# Substitutions in a minibinder against a Caudoviricetes nucleotide kinase

The binder covers a largely helical surface of a nucleotide kinase from Caudoviricetes, where hydrophobic side chains lie among charged and polar ones. It is a minibinder of 69 residues, with three helices meeting the target.

Target sequence: MDTKQFLEGQAKIEDERLQNLKESIIDTSIKLMNTPNIDFKNQSVYLNKLGEDIFILEHEYGKETEITIPDHYSGAVDVISFIEKNSEYSDFNACLIFNIIKYTTRLGRKDEEVKEISKIKNYYLRLKNHIVVGNSLG

Starting binder sequence: QFTIEELKEKAIKLLAYSLSKDGISEKLLEEVIKKLKKIFESGFYEPMLIDFIDDYADDDDEEIKKILQ

Backbone model:
Amino acid sequence: MDTKQFLEGQAKIEDERLQNLKESIIDTSIKLMNTPNIDFKNQSVYLNKLGEDIFILEHEYGKETEITIPDHYSGAVDVISFIEKNSEYSDFNACLIFNIIKYTTRLGRKDEEVKEISKIKNYYLRLKNHIVVGNSLG
Amino acid sequence: QFTIEELKEKAIKLLAYSLSKDGISEKLLEEVIKKLKKIFESGFYEPMLIDFIDDYADDDDEEIKKILQ
């Protein structure tokens, strides 16, 4: 096996791994979206699985960040915060999940994979916090 | 220029195309599109919808450009 064949084989294996991870994220997102708000057990299972997949995505395909800068930039009205204030609880969750799906489909299309992964992570963290707070308030 | 209903239709087409191009199964694609349509029936999403579509504005994919016309 020459060096070119070896490198091509490694690139194919990594491409297959990314595709499988993308399908897992999308499948889990759909399952979470289909989970009734009162089904806390399955909600937690799918939320945890989604978090694990996004962690793997960030670790394997993203750059590690030395410092996590808060996503709440104060210079303008945050569209997500506006929608949160004006939406029903389950509708807001669905919006966050669709953004996770959208940015997952955009992975590998442009040279800005790190930015796309960061967006997926940020939408997931907003979703997780919204579900946790909503469940705590009953 | 575009009405809210035209923006919804464009968002559905953009997501459907993106999922199909990534090789996502037909079953999963149908579930995603069905859920997106149901959420749009609630009618609250104009600012999110505009942001959704704007992410595709600079895409050089010919099918995406056609959807955004």
């Amino acid at each position: 096996m020459d060096t070119k064949q070896f490198l091509e084989g490694q690139a194919k294996i990594e491409d297959e791994r990314l595709q499988n991870l993308k399908e897992s994220i999308i499948d889990t997102s759909i399952k979470l979206m289909n989970t009734p708000n009162i089904d806390f057990k399955n909600q937690s299972v799918y939320l945890n699985k989604l978090g694990e997949d996004i962690f793997i995505l960030e670790h394997e395909y993203g750059k590690e960040t030395e410092i996590t800068i808060p996503d709440h930039y104060s210079g303008a009205v945050d569209v997500i915060s506006f929608i949160e204030k004006n939406s029903e609880y389950s509708d807001f969750n669905a919006c966050l999940i669709f953004n996770i799906i959208k940015y997952t489909t955009r992975l590998g299309r442009k040279d800005e994979e790190v930015k796309e992964i960061s967006k997926i992570k940020n939408y997931y963290l907003r979703l997780k916090n919204h579900i946790v707070v909503g469940n705590s308030l009953g | 220029q575009f009405t809210i209903e035209e923006l919804k239709e464009k968002a559905i087409k953009l997501l459907a195309y993106s999922l199909s191009k990534d090789g996502i199964s037909e079953k999963l694609l149908e579930e995603v599109i069905k859920k997106l349509k149901k959420i749009f029936e609630s009618g609250f999403y104009e600012p999110m919808l505009i942001d959704f579509i704007d992410d595709y504005a600079d895409d050089d994919d010919e099918e995406i450009k056609k959807i955004l016309q």

All structures and binding outcomes here come from computation, and none has been measured. Each variant makes substitutions in the binder and is compared with the running best, initially the starting design.

## Val32 to Ile

Q: Val32, in helix 2, rests against target Ile30, Phe98 and Ile101. What happens when it becomes Ile?

A: The variant underperforms in silico, with no reliable placement on the target. Ile adds just one carbon, which suggests that this hydrophobic spot has little spare room.

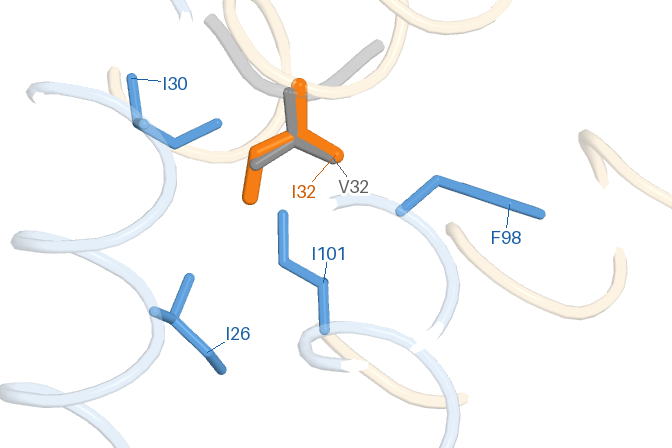
Val32 to Ile, with the old side chain gray, the new one orange, and target Ile26, Ile30, Phe98 and Ile101 blue. In every panel, a dashed line is a polar contact in that particular model; some don't hold up in repeat predictions, and the text doesn't count them.

## Tyr56 to Ile

Q: Tyr56, in helix 3, grazes target Lys102, Thr105 and Arg106. How does Ile fare there?

A: It underperforms in silico, and the binder's position becomes uncertain. Such light contacts do not explain the loss, though a β-branched residue may suit the helix less well.

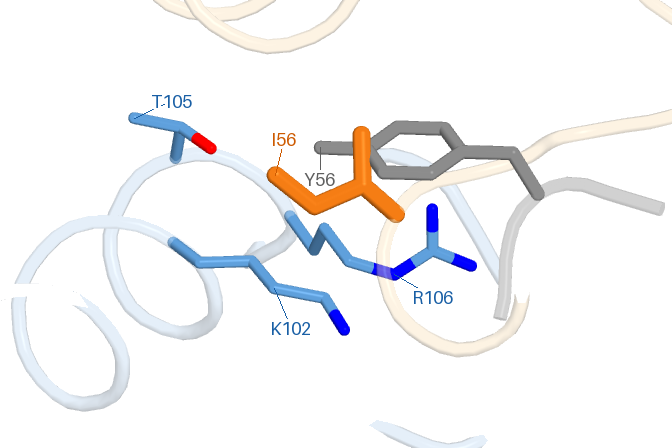
Tyr56 to Ile, overlaid on the earlier pose, near target Lys102, Thr105 and Arg106.

## Pro47 to Glu

Q: Pro47, in helix 3, lies against target Phe82. What does Glu do in its place?

A: This variant outperforms the start in silico and becomes the running best. Glu47 has no lasting target contact, and binder Phe52 loses a backbone hydrogen bond to target Lys102. The contacts leave the gain unexplained; removing proline may relax the local backbone.

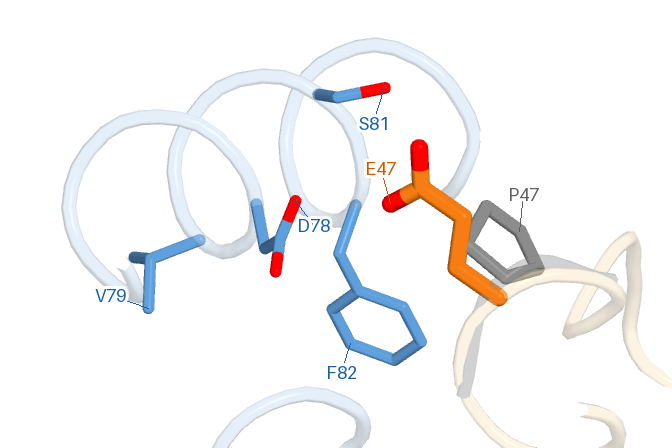
Pro47 to Glu beside target Asp78, Val79, Ser81 and Phe82.

## Leu28 to Gly, Glu47 to Asp

Q: Leu28, in helix 2, covers target Ile26, Asp27 and Ile30, while Glu47 has no regular partner. What if they become Gly and Asp, respectively?

A: The pair underperforms in silico by a wide margin and yields no dependable complex. Gly removes a hydrophobic side chain and tends to loosen helices, a plausible cause, although Asp47 may contribute.

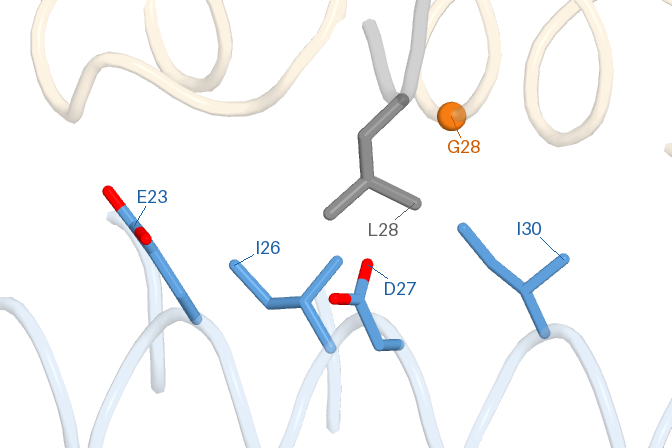
Leu28 to Gly, with target Glu23, Ile26, Asp27 and Ile30.

## Leu28 to Val, Phe44 to Ala

Q: Leu28 meets target Ile26, Asp27 and Ile30, and binder loop residue Phe44 brushes target Phe82 and Asn86. How do Val28 and Ala44 compare?

A: In silico they underperform heavily, leaving the binding arrangement unresolved. Val may be too short to reach Leu's partners, but its effect cannot be separated from that of Ala44.

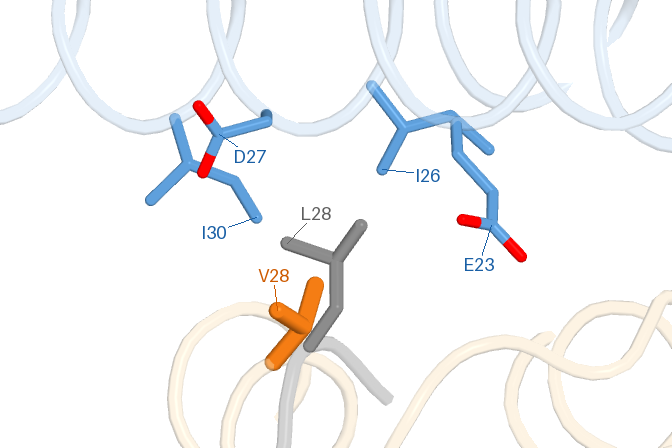
Leu28 to Val, facing target Glu23, Ile26, Asp27 and Ile30.

## Leu19 to Met, Leu28 to Phe

Q: Leu19, in helix 1, leans on target Thr105, and binder Leu28 on target Ile26, Asp27 and Ile30. What follows from Met19 with Phe28?

A: The variant underperforms in silico. Phe28 keeps the same partners, while Met19 only skims target Ile26, Ile101 and Thr105. Looser packing by Met or an awkward fit of the ring could be responsible.

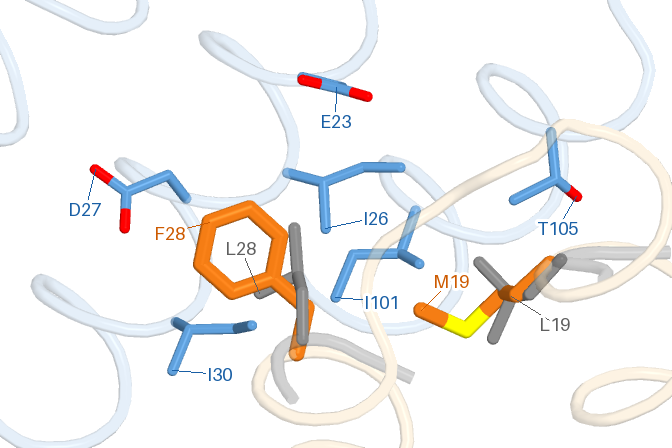
Leu19 to Met and Leu28 to Phe, among target Glu23, Ile26, Asp27, Ile30, Ile101 and Thr105.

## Lys35 to Leu, Tyr45 to Gln

Q: Lys35, in helix 2, contacts target Met33 and Phe98 and hydrogen-bonds to Asn34. Binder loop residue Tyr45 lies on target Cys95 and Asp91, hydrogen-bonding to the latter. What about Leu35 with Gln45?

A: Together they underperform in silico. Leu35 meets target Ile30 and Met33, while Gln45 has only glancing contacts with target Phe82, Ile83, Asn86 and Ser87. Packing also shifts, with binder Phe44 gaining target Phe98 as binder Ile39 loses it. The lost hydrogen bonds may account for the decline.

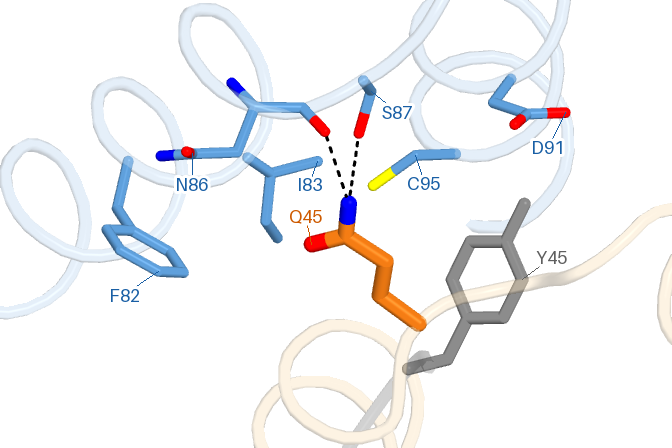
Tyr45 to Gln, with target Phe82, Ile83, Asn86, Ser87, Asp91 and Cys95.

## Leu15 to Gln, Gly23 to Asn

Q: Leu15, in helix 1, sits against target Phe98, and binder loop residue Gly23 lightly meets target Gln19 and Glu23. What comes of Gln15 and Asn23?

A: This combination greatly underperforms in silico, without a trustworthy bound structure. A polar amide may suit the aromatic neighbor poorly, or the loop may need glycine's flexibility.

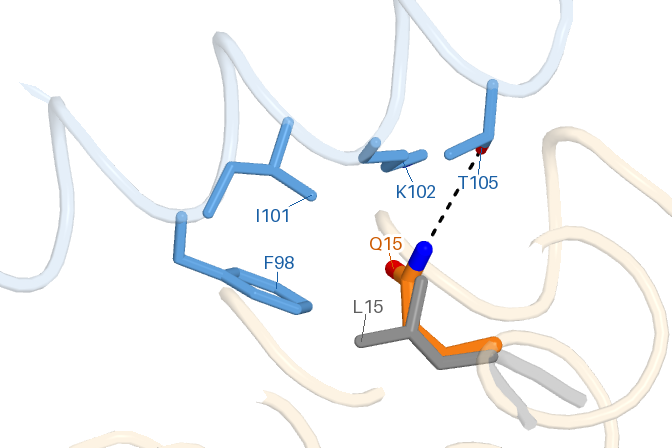
Leu15 to Gln near target Phe98, Ile101, Lys102 and Thr105.

## Glu31 to His

Q: Glu31, in helix 2, makes marginal contact with target Ile30. How does His perform?

A: It underperforms sharply in silico, and no clear docking emerges. That faint contact cannot explain so large a change; perhaps Glu supports the binder's own helix or charge balance.

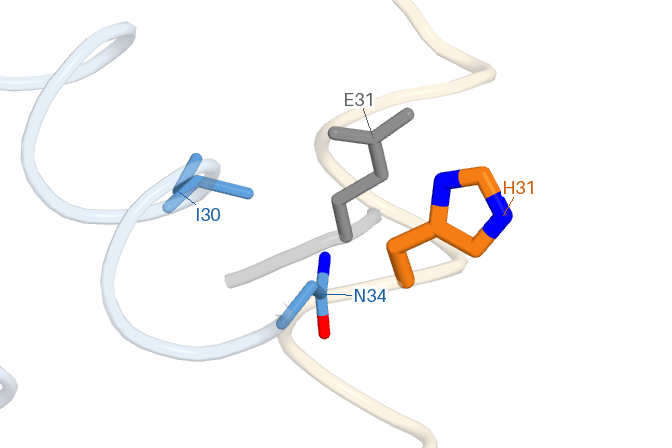
Glu31 to His beside target Ile30 and Asn34.

## Ser18 to Asp, Asp59 to Glu

Q: Ser18, in helix 1, just reaches target Thr105, and binder loop residue Asp59 forms a salt bridge with target Arg106. What do Asp18 and Glu59 bring?

A: The variant underperforms in silico by a large amount, and its placement is doubtful. Asp18 might bury a charge, while the longer Glu59 might misalign the salt bridge.

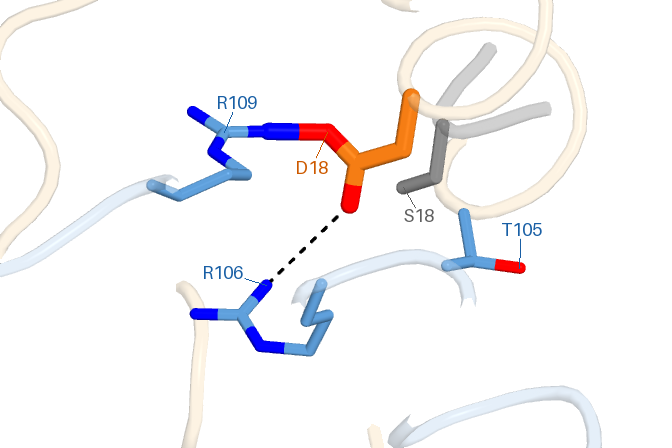
Ser18 to Asp, with target Thr105, Arg106 and Arg109.

## Val32 to Ser

Q: In the running best, Val32 nestles against target Ile30 and Ile101. What if it becomes Ser?

A: Ser strongly underperforms in silico, giving no credible complex. A small hydroxyl side chain probably covers these isoleucines poorly. Alongside the Ile variant, this suggests that both size and hydrophobicity matter.

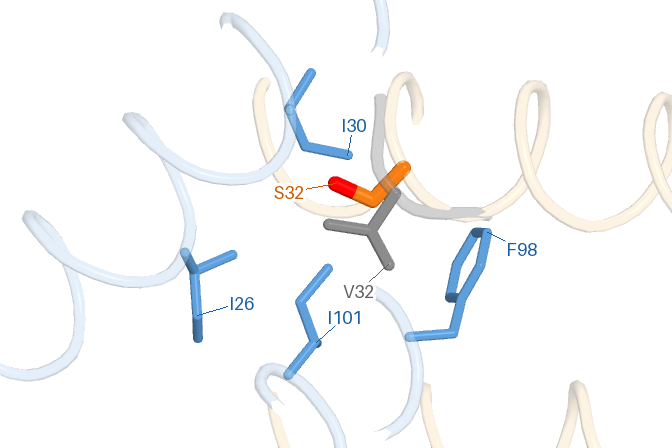
Val32 to Ser, overlaid on the earlier pose, with target Ile26, Ile30, Phe98 and Ile101.

## Asp22 to Gln, Leu28 to Phe

Q: Asp22, in helix 1, has a salt bridge to target Lys22, a backbone hydrogen bond to Gln19 and contact with Thr105. Binder Leu28 covers target Ile26, Asp27 and Ile30. How do Gln22 and Phe28 fare?

A: They underperform severely in silico, and the interface cannot be reliably described. Phe28 has now appeared in two losing variants, so its bulk is suspect, but neither isolates it.

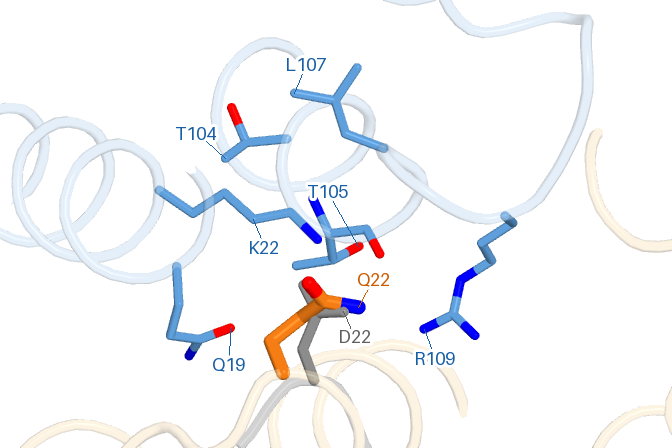
Asp22 to Gln, overlaid on the earlier pose, near target Gln19, Lys22, Thr105 and Arg109.

## Ser18 to Asp, Gly23 to Ser

Q: Ser18 brushes target Thr105, and binder Gly23 grazes target Gln19 and Glu23. What is the effect of Asp18 with Ser23?

A: In silico the pair underperforms by far, with no settled binding position. Asp18 recurs from an earlier large loss, as does the removal of Gly23, so either the charge or a stiffer loop could be at fault.

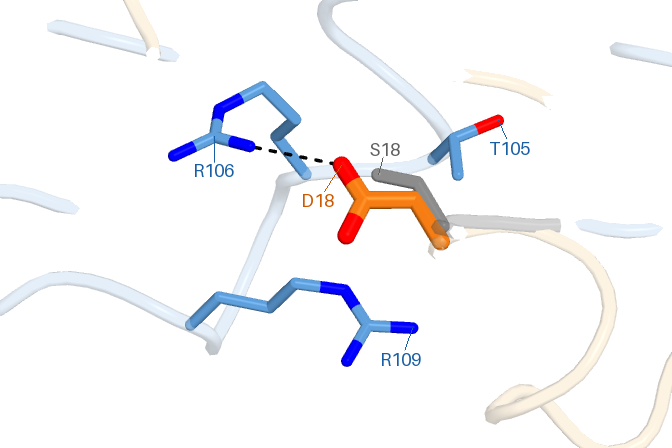
Ser18 to Asp beside target Thr105, Arg106 and Arg109.

## Gly23 to Gln, Phe52 to Asn

Q: Gly23 skims target Gln19 and Glu23, while binder Phe52, in helix 3, lies along target Lys102. What happens with Gln23 and Asn52?

A: The variant underperforms heavily in silico and cannot be placed with any assurance. Asn lacks a ring to cover the lysine's hydrocarbon stem, which may matter, though losing Gly23 is again a candidate.

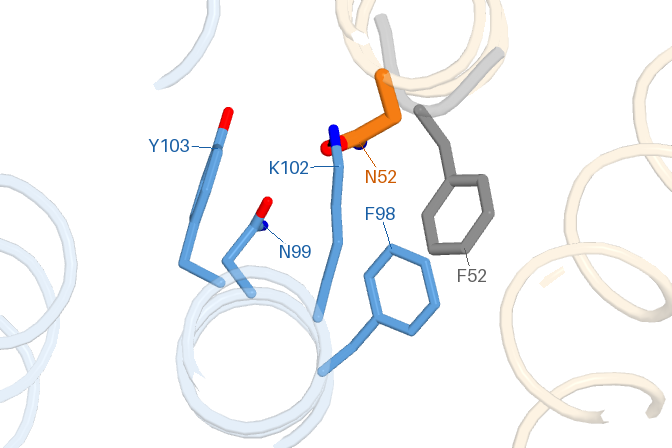
Phe52 to Asn, with target Phe98, Asn99, Lys102 and Tyr103.

## Leu36 to Met, Phe44 to Ser

Q: Leu36, in helix 2, presses on target Phe98, and binder Phe44 lightly contacts target Phe82 and Asn86. How do Met36 and Ser44 compare?

A: They outperform the running best in silico by a wide margin, and both are carried forward with Glu47. Met36 stays on target Phe98, while Ser44 has no persistent partner. Binder Ser25 gains a backbone hydrogen bond to target Glu23, binder Leu15 reaches target Lys102, and binder Lys35 leaves Phe98. Flexible Met may fit the ring better, or Ser may relieve the loop of a poorly buried aromatic group; neither is tested alone.

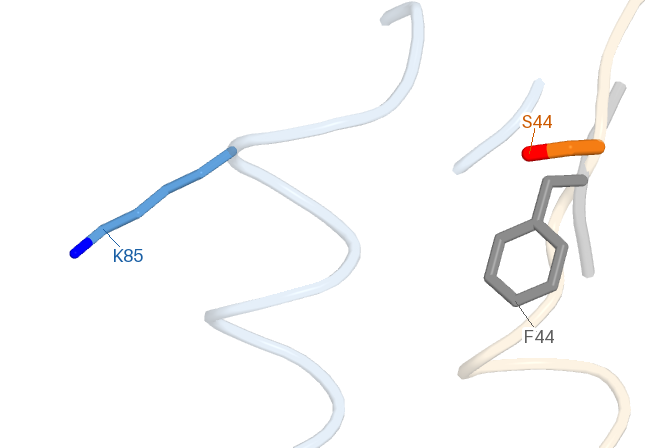
Phe44 to Ser near target Lys85.

## Asp22 to Ala, Met48 to Phe

Q: Asp22 contacts target Thr105, with a salt bridge to Lys22 and a backbone hydrogen bond to Gln19. Binder Met48, in helix 3, rests on target Cys95. What follows from Ala22 and Phe48?

A: The variant outperforms in silico and takes over as the running best. Ala22 gives up the salt bridge but keeps the backbone bond and Thr105, while Phe48 spans target Cys95 and Phe98. Binder Asp55 adds a salt bridge to target Arg106, although some contacts elsewhere lapse. Aromatic packing and alanine's preference for helices could both help.

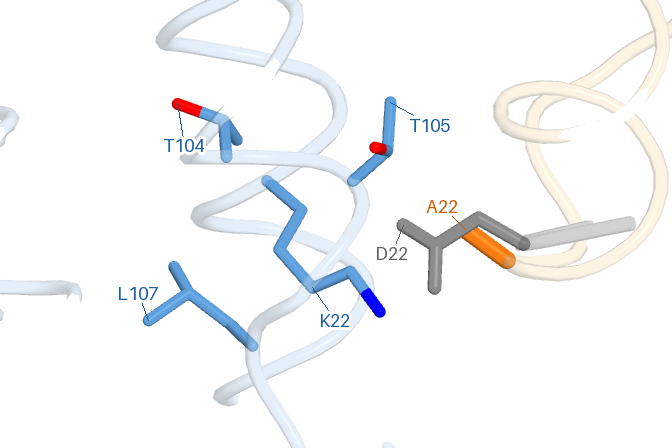
Asp22 to Ala, with target Lys22, Thr104, Thr105 and Leu107.

## Leu28 to Met, Glu47 to Tyr

Q: Leu28 now touches target Glu23, Ile26 and Asp27, and binder Glu47 still lacks a regular partner. What about Met28 with Tyr47?

A: The variant roughly ties in silico, so the running best stays. Met28 trades target Ile26 for Ile30, Tyr47 finds no lasting contact, and binder Ser25 loses its backbone bond to target Glu23. Both substitutions seem tolerated, unless their effects cancel.

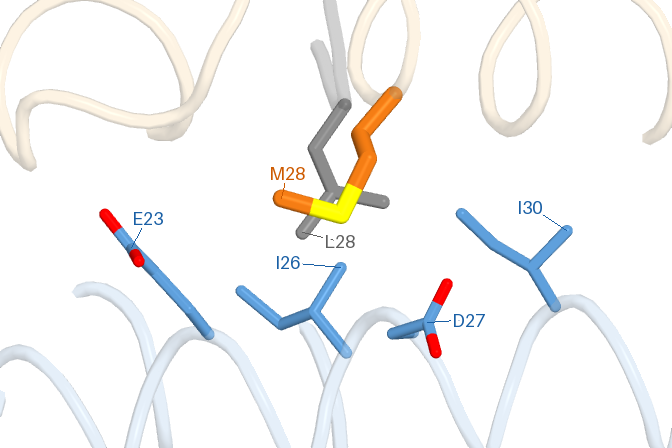
Leu28 to Met, facing target Glu23, Ile26, Asp27 and Ile30.

## Val32 to Arg, Phe52 to Trp

Q: Val32 sits against target Ile30 and Ile101. Binder Phe52 contacts target Phe98 and Lys102, with a backbone hydrogen bond to the latter. What do Arg32 and Trp52 do?

A: They greatly underperform in silico, leaving no convincing complex. A long, charged Arg probably fits poorly where even Ile and Ser lose ground, and Trp may add crowding.

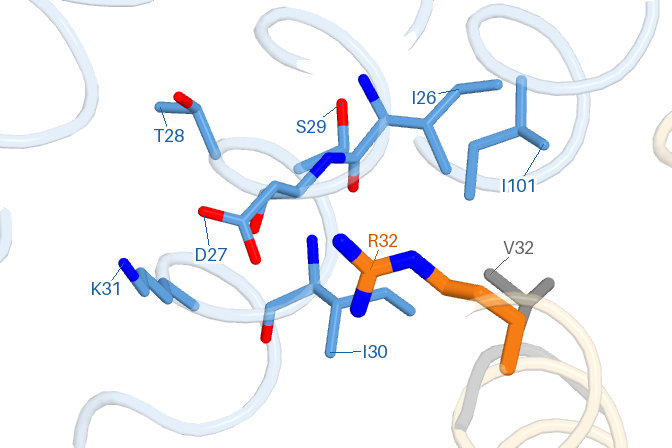
Val32 to Arg, overlaid on the earlier pose, near target Ile26, Asp27, Ile30 and Ile101.

## The resulting design

The overall best carries Asp22 to Ala, Leu36 to Met, Phe44 to Ser, Pro47 to Glu and Met48 to Phe. It far outperforms the start in silico, and its interface is predicted with confidence.

Final binder sequence: QFTIEELKEKAIKLLAYSLSKAGISEKLLEEVIKKMKKIFESGSYEEFLIDFIDDYADDDDEEIKKILQ

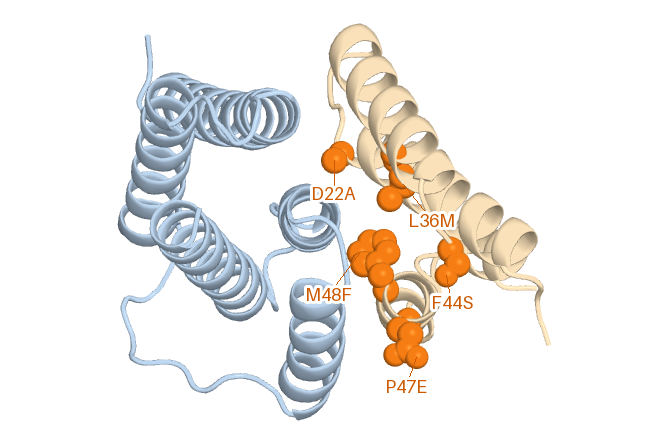
The final complex, with the target pale blue, the binder pale orange and side chains that differ from the start as orange spheres.

## What this target wants from a binder

The predictions favor a closely fitted hydrophobic center. Binder Val32 suits target Ile30 and Ile101, and Leu or perhaps Met at binder position 28 lies along the helix bearing target Asp27. Binder Met36, Ile39, Phe48 and Phe52 surround target Phe98, while binder Ser18, Leu19 and Ala22 cover target Thr105.

Around this center, the favored design places acidic Asp55 and Asp59 against target Lys102, Arg106 and Arg109. Binder Ser25, Lys35 and Tyr45 hydrogen-bond to target Glu23, Asn34 and Asp91, respectively. Binder positions 44 and 47 can be polar and need no steady target contact.

In the binder, single substitutions argue against Ile or Ser at 32, His at 31 and Ile at 56. With less certainty, because they come in pairs, the predictions also disfavor Arg at 32, Gly, Val or Phe at 28, Asp at 18, amides at 15 and 52, and replacing Gly23.